# Mutating a nanobody against DNA polymerase V

The nanobody covered a tyrosine- and serine-rich helix near the start of the target chain, the loop following it, and a neighbouring hydrophobic patch. The target was DNA polymerase V from Enterobacterales, possibly a single domain of it.

Target sequence: MARRYEIYSAFSSAICYETPRGQTVRASDFVRELASFNHHWTLEEASEWIGRYQLSFRLYAEHPGGDKEFFLMNMGRVQRGG

Starting nanobody: QVQLQESGGGLVQPGGSLRLSCAASGRILYIDDMSWFRQAPGKEREFVAVAFKFPGMTFYADSVQGRFTVSRDDAKNTVYLQMNSLKPEDTAVYYCAIKEYLGRTMKEQYWGQGTQVTVSS

Structure prediction before any mutation:
Amino acid sequence: MARRYEIYSAFSSAICYETPRGQTVRASDFVRELASFNHHWTLEEASEWIGRYQLSFRLYAEHPGGDKEFFLMNMGRVQRGG
Amino acid sequence: QVQLQESGGGLVQPGGSLRLSCAASGRILYIDDMSWFRQAPGKEREFVAVAFKFPGMTFYADSVQGRFTVSRDDAKNTVYLQMNSLKPEDTAVYYCAIKEYLGRTMKEQYWGQGTQVTVSS
């Protein structure tokens, strides 16, 4: 239970804002954040987790080395301040 | 800069309840997770609860699971902590925290000033 929160925290930390697609997550960024919690996943494991558990995100690009990138669909947009 | 203002702390008897609030104000960019931490005298600051926006899930430290409830009102940029069945060991300064993502290249974590919760025994 506490360790599952680390996975979600890593995903949250991997979100890029202000991209041409809005909010995006690159699997390699997610892998890096997971490693900071001592979770050592492959790109494939990270990509599969996103597709299975982050249903508001959809695959839209694949970068060299099998590094998949996902974007937030028209739900759950981050509110901008200021 | 984002400013965080906590409220709702105080003195309460064991078994009692308190509701903490933390409102984010100022120049607000991107807020994803909103969380609570606490620090008792002579101890390190410890995680209490977090509310994630993606997906809309909450998590708790084992010591507060089932007694505390975190929630958020994104329209007000406010996070709440409902604390029930309070125990003397819950006595601490409670801090809210947010991570702010400043474009693509950096994140900063902002902390409130803290609010004292004292559970008398």
């Amino acid at each position: 239970m506490a360790r599952r929160y680390e996975i979600y925290s890593a995903f949250s930390s991997a979100i890029c804002y202000e991209t041409p697609r809005g909010q995006t997550v690159r699997a390699s960024d997610f892998v890096r954040e997971l490693a900071s919690f001592n979770h050592h996943w492959t790109l494939e494991e990270a990509s599969e987790w996103i597709g299975r558990y982050q249903l508001s995100f959809r695959l839209y690009a694949e970068h060299p080395g099998g590094d998949k990138e996902f974007f937030l669909m028209n739900m759950g947009r981050v509110q901008r301040g200021g | 800069q984002v400013q965080l203002q906590e409220s709702g702390g105080g003195l309460v008897q064991p078994g009692g309840s308190l509701r903490l609030s933390c409102a984010a104000s100022g120049r607000i960019l991107y807020i994803d997770d909103m969380s609570w931490f606490r620090q008792a005298p002579g101890k390190e600051r410890e995680f209490v609860a977090v509310a994630f926006k993606f997906p809309g899930m909450t998590f708790y430290a084992d010591s507060v699971q089932g007694r505390f409830t975190v929630s958020r009102d994104d329209a007000k940029n406010t996070v709440y902590l409902q604390m029930n069945s309070l125990k003397p060991e819950d006595t601490a300064v409670y801090y809210c925290a947010i991570k702010e993502y400043l474009g693509r290249t950096m994140k900063e974590q902002y902390w409130g000033q803290g609010t004292q919760v004292t559970v008398s025994s």

All structures and outcomes were computed, and none was confirmed by experiment. Numbering is sequential along each chain, with no antibody scheme, and residues belong to the binder unless marked as the target's. Each candidate was built on and compared with the template, the best design up to that point.

## Y30M+F54L+M57L+F59D

Y30M+F54L+M57L+F59D ranked worse than the starting template and could not be placed reliably. Y30 had lain against target Y17, E18 and R80, and F54 against target I15, F57 and L72. M57 and F59 had shared target Y8. Removing aromatic rings and adding a charge plausibly spoiled this packing, although no mutation was isolated.

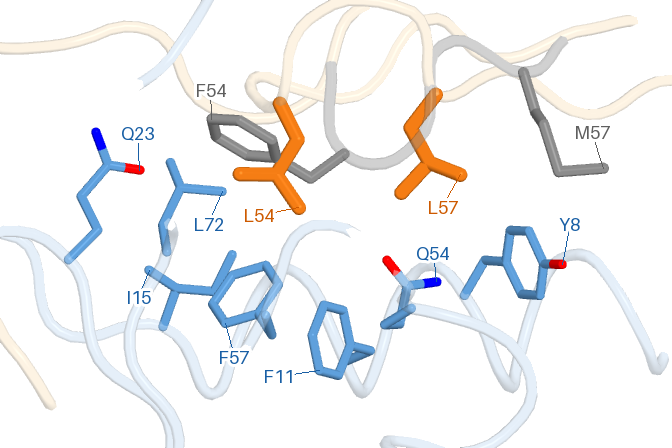
F54L and M57L near target Y8, I15 and F57, with old side chains gray, new ones orange and target residues blue. Here and below, any dashes link polar atoms that lie close in one sampled model; a bond that most other predictions lack is treated as absent in the text.

## V50I+F54L

V50I+F54L was predicted to weaken binding. In CDR2, V50 had touched target Y5 while F54 covered the hydrophobic patch. The new arrangement was uncertain, but both replacements were nonpolar, suggesting that shape mattered as well as hydrophobicity.

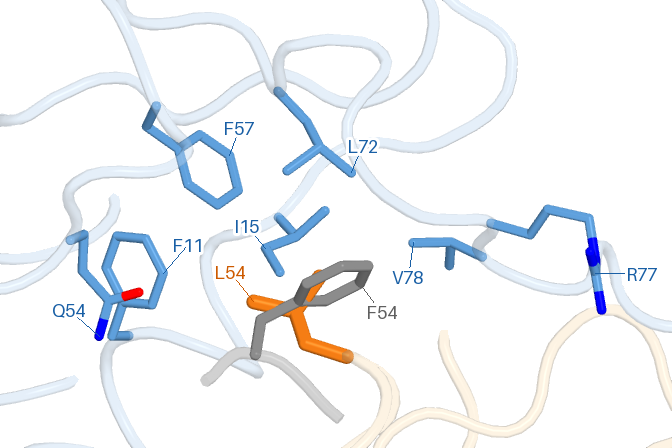
F54L beside target I15, F57 and L72.

## F52N

F52N ranked far worse. The phenylalanine had rested along the target helix on Y5, Y8, S9 and S12, and no dependable complex emerged without it. A small polar amide probably could not replace that broad nonpolar surface.

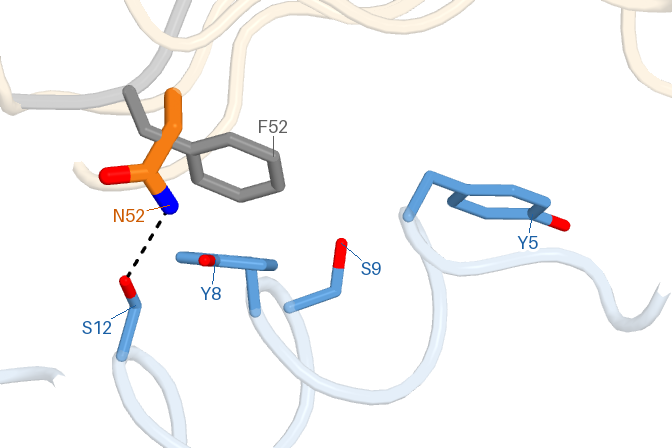
F52N with target Y5, Y8, S9 and S12.

## D33T+F59Y+R104K+K107R

D33T+F59Y+R104K+K107R was predicted to be tolerated, ranking about level with the template, which was retained. The binder shifted, and R107 hydrogen-bonded to the backbone of target S12, I15 and S13, where lysine had reached only S13. Y59 kept target Y8 but lost target R4 and Y5, while T33 and K104 merely grazed the surface. Gains and losses may have cancelled.

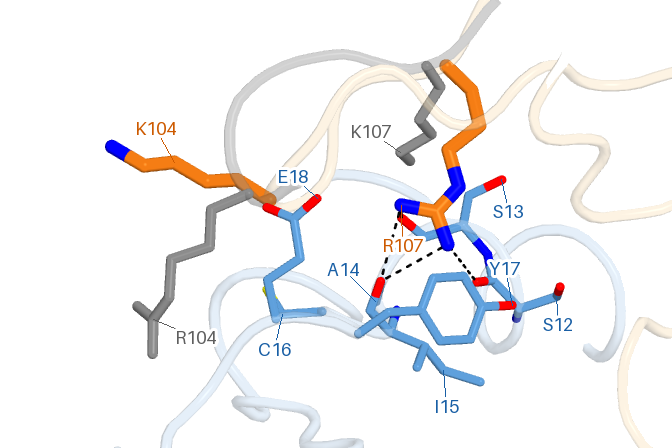
K107R and R104K along target residues S12 to E18.

## Y30N+K107R

With Y30N+K107R the modelled interaction got stronger, and this candidate became the template. In a shifted pose, R107 again bonded to the backbone of target S12, S13 and I15, while N30 gave up the tyrosine's packing and only brushed target Y17. Arginine's branched head can donate hydrogen bonds to several carbonyls at once, a plausible benefit that was not separated from Y30N.

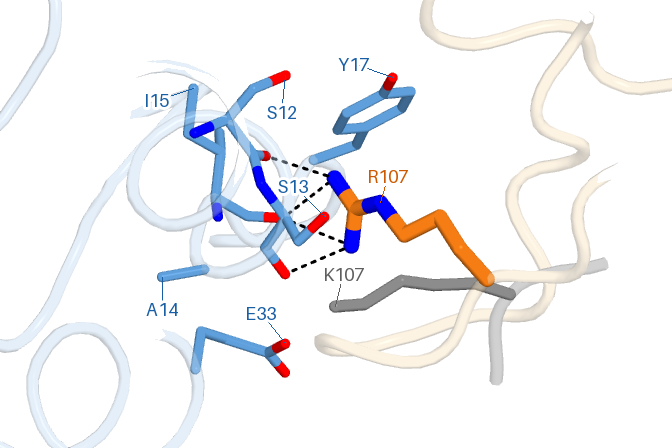
K107R beside target S12, S13 and I15.

## D32L+Y101Q

D32L+Y101Q was predicted to be severely damaging. In the new template, D32 had hydrogen-bonded to target Y17, and Y101 to that residue's backbone. Both replacements still lay against it but made neither bond, so either loss could have contributed.

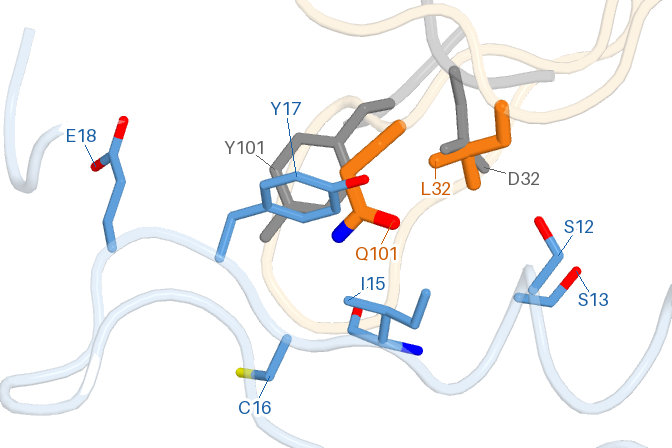
Y101Q and D32L around target S12, C16 and Y17.

## D32L

D32L alone ranked far worse. Leucine exchanged the hydrogen bond to target Y17 for nonpolar contact, and F52 and R107 both lost interactions with target S12. On this template, the aspartate apparently helped hold the surrounding interface in place.

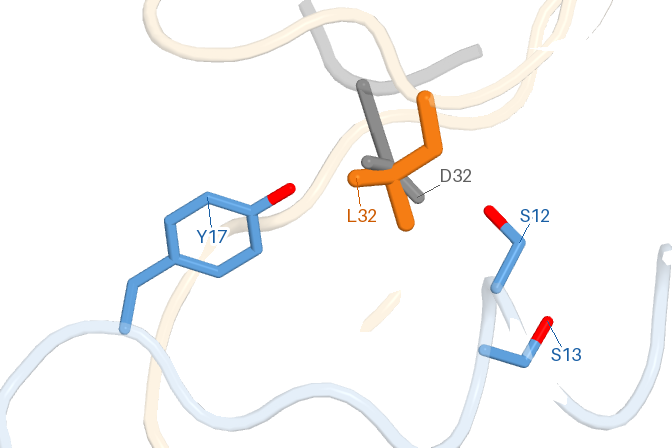
D32L with target S12, S13 and Y17.

## D33Y+M34S+F52L+P55L

D33Y+M34S+F52L+P55L was predicted to strengthen binding, and all four mutations entered the template. Y33 packed against target S9, replacing the aspartate's hydrogen bond to target S12. L52 retained target Y8 and S9, L55 met target Y8 and F11 instead of F57, and S34 made no lasting contact. The credit could not be divided, but leucine seemed to preserve the nonpolar cover at position 52 that asparagine could not.

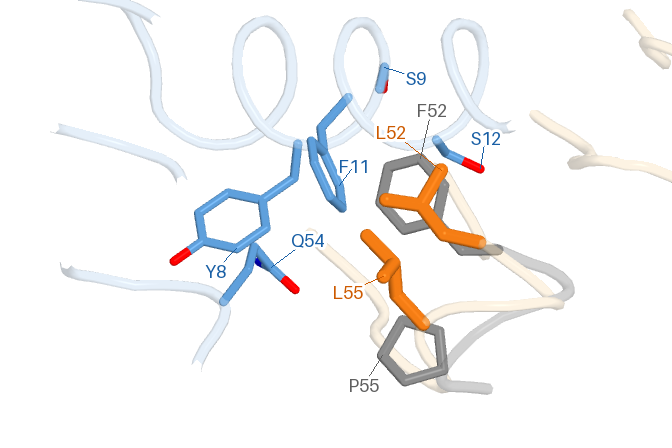
P55L and F52L near target Y8, S9 and F11, with the old binder laid onto the new pose.

## Y101F+R107I

The modelled interaction got much weaker with Y101F+R107I. F101 stayed against target Y17 but, lacking a hydroxyl, no longer bonded to its backbone. I107 lost the arginine's bond to the backbone of target I15 and only skimmed target S13, R32 and E33. CDR3 appeared to need polar groups to engage this exposed main chain.

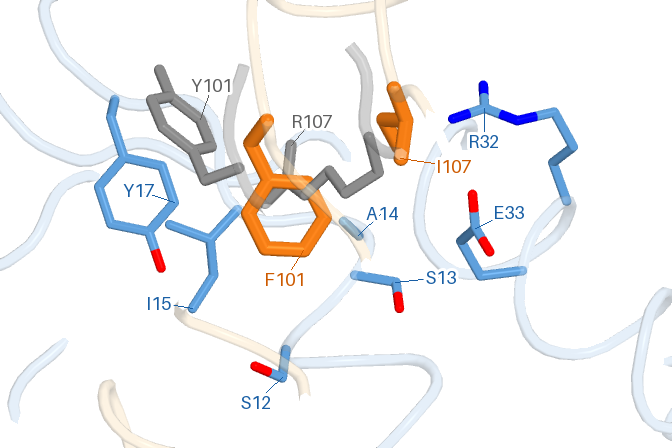
Y101F and R107I with target S13, I15 and Y17.

## V50Y+F54I

V50Y+F54I ranked far below the template and gave no trustworthy pose. V50 had sat on target Y5, and F54 had spanned target I15, Y17, Q23, F57 and L72. Tyrosine may have crowded the first site, or isoleucine underfilled the second.

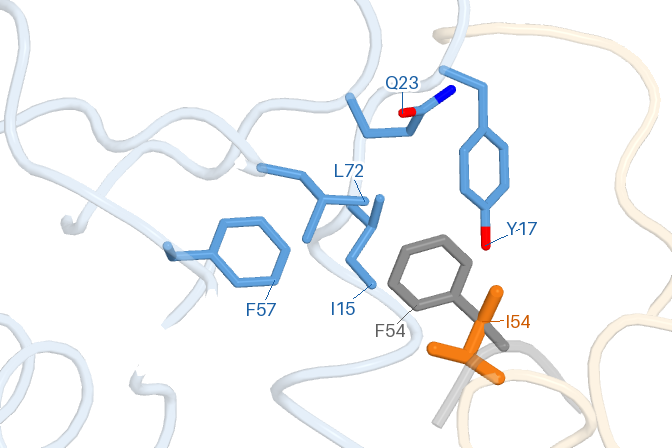
F54I near target I15, F57 and L72, with the variant laid onto the earlier design's pose.

## D32E

D32E was predicted to weaken binding. The aspartate now made only glancing contact, whereas the longer glutamate hydrogen-bonded to target S12 and Y17. Packing on target S13 passed from R107 to K99. These contacts did not explain the decline.

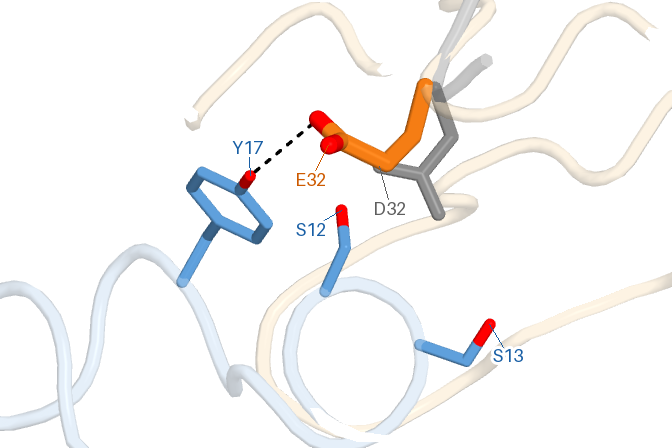
D32E beside target S12, S13 and Y17.

## I31T+Y33S+F54V+Y101E

A large loss in predicted binding followed I31T+Y33S+F54V+Y101E. As the pose moved, S33 left target S9, V54 lost target Y17, Q23 and L72, and E101 lacked the bond to the backbone of target Y17. Position 31 remained off the interface. Stripping several aromatic rings probably cost too much packing.

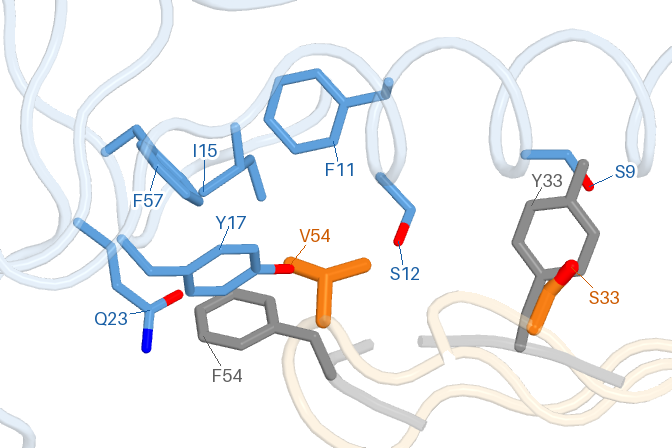
F54V and Y33S with target S9, I15 and F57.

## K99L+Y101W

K99L+Y101W was predicted to be highly damaging, and its placement was unresolved. K99 had hydrogen-bonded to target S13, and Y101 to the backbone of target Y17. Leucine's side chain cannot form such bonds, and tryptophan holds its donor elsewhere on a bulkier ring, so both links may have failed.

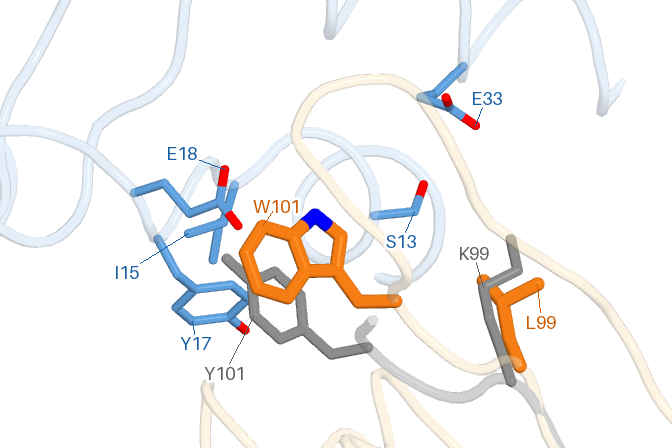
Y101W and K99L near target S13, Y17 and E33.

## Y101F+R107M

Y101F+R107M ranked worse. The backbone bonds to target Y17 and I15 again disappeared, and M107 scarcely reached target S13. The penalty was milder than for Y101F+R107I, perhaps because flexible methionine fitted the arginine's space better than branched isoleucine.

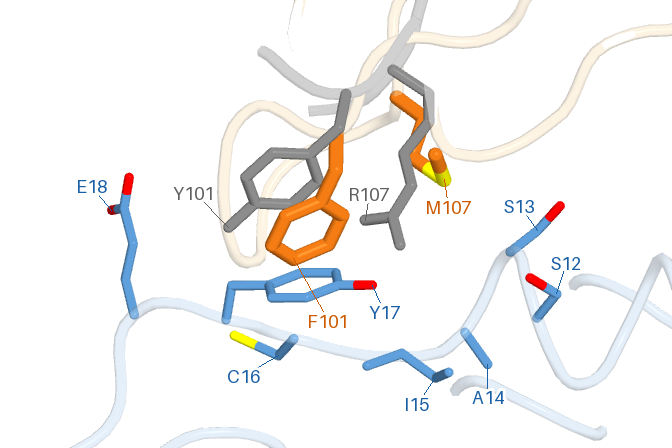
Y101F and R107M beside target S13, I15 and Y17.

## F54S+F59N

F54S+F59N made the modelled interaction far weaker, leaving no convincing pose. F54 had covered the patch around target I15 and F57, and F59 had lain on target R4, Y5 and Y8. Small polar side chains presumably offered too little to these surfaces.

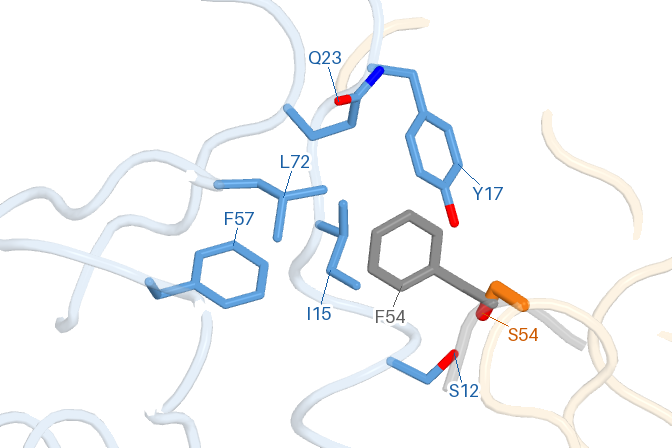
F54S near target I15, Y17 and F57, with the variant laid onto the earlier design's pose.

## D32L on the template carrying D33Y+M34S+F52L+P55L

Here D32L was predicted to be advantageous, and it was carried forward. Leucine packed against target S13 and Y17 and made a backbone hydrogen bond to target S12, while neighbouring Y33 gained target S13 and F37. The same mutation had earlier removed a hydrogen bond to target Y17, but this template's aspartate had none to lose. That difference, together with the new neighbours, probably accounted for the reversal.

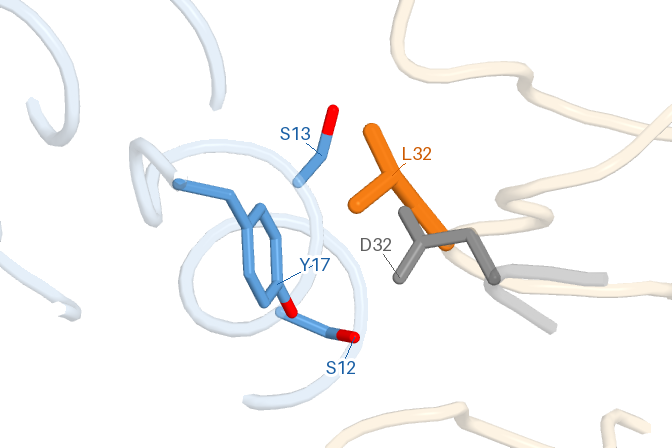
D32L among target S12, S13 and Y17.

## G56R+G103T

Predicted binding weakened with G56R+G103T. Neither glycine had made steady contact, and T103 made none either. R56 came close to target R77, and Y33 lost target S13 and F37. Repulsion between the arginines was a likely cause, although lost glycine flexibility could also have mattered.

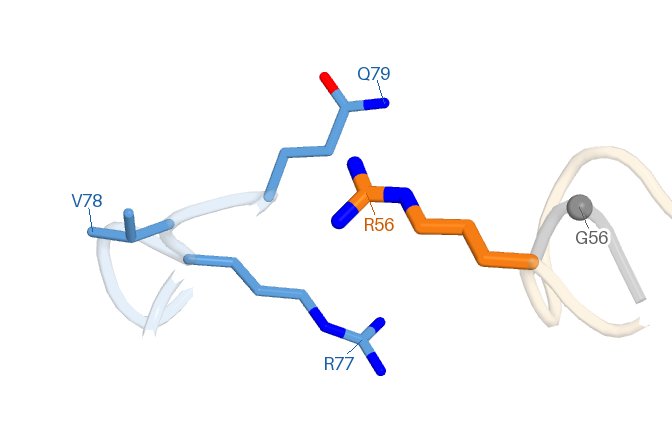
G56R near target R77, V78 and Q79.

## The resulting design

The best design carried Y30N+D32L+D33Y+M34S+F52L+P55L+K107R. It ranked far better than the start, and its interface was predicted with confidence.

Final nanobody: QVQLQESGGGLVQPGGSLRLSCAASGRILNILYSSWFRQAPGKEREFVAVALKFLGMTFYADSVQGRFTVSRDDAKNTVYLQMNSLKPEDTAVYYCAIKEYLGRTMREQYWGQGTQVTVSS

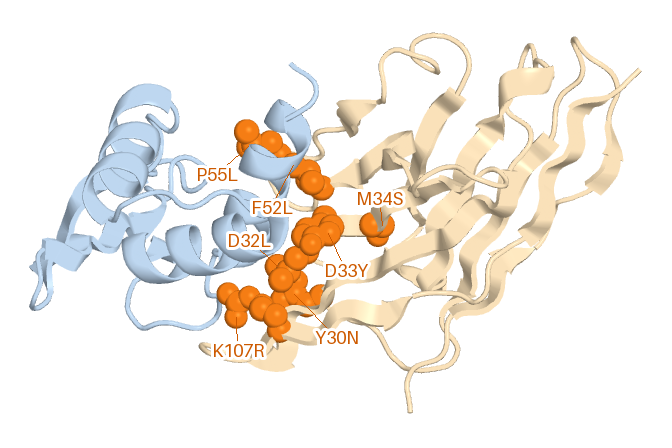
The whole final complex, with the target pale blue, the binder pale orange and side chains that differ from the start as orange spheres.

## What this target wanted from a binder

Along the target helix, the predictions favored nonpolar cover: F47 and V50 on target Y5, and L52, M57 and F59 around target Y8. Phenylalanine appeared to suit position 54, against target F11, I15 and F57. Every candidate replacing it ranked lower, though each also carried other mutations.

Where the helix ran into the loop, the predictions favored hydrogen-bond donors. Y101 engaged the backbone of target Y17 and R107 that of target S13 and I15, while K99 formed a salt bridge with target E33. In CDR1, L32 and Y33 packed around target S13, but leucine was favored only after D33Y+M34S+F52L+P55L was in place.

The models argued against small polar residues at positions 52, 54 and 59, against removing the CDR3 donors, against glutamate at 32, and possibly against positive charge near target R77.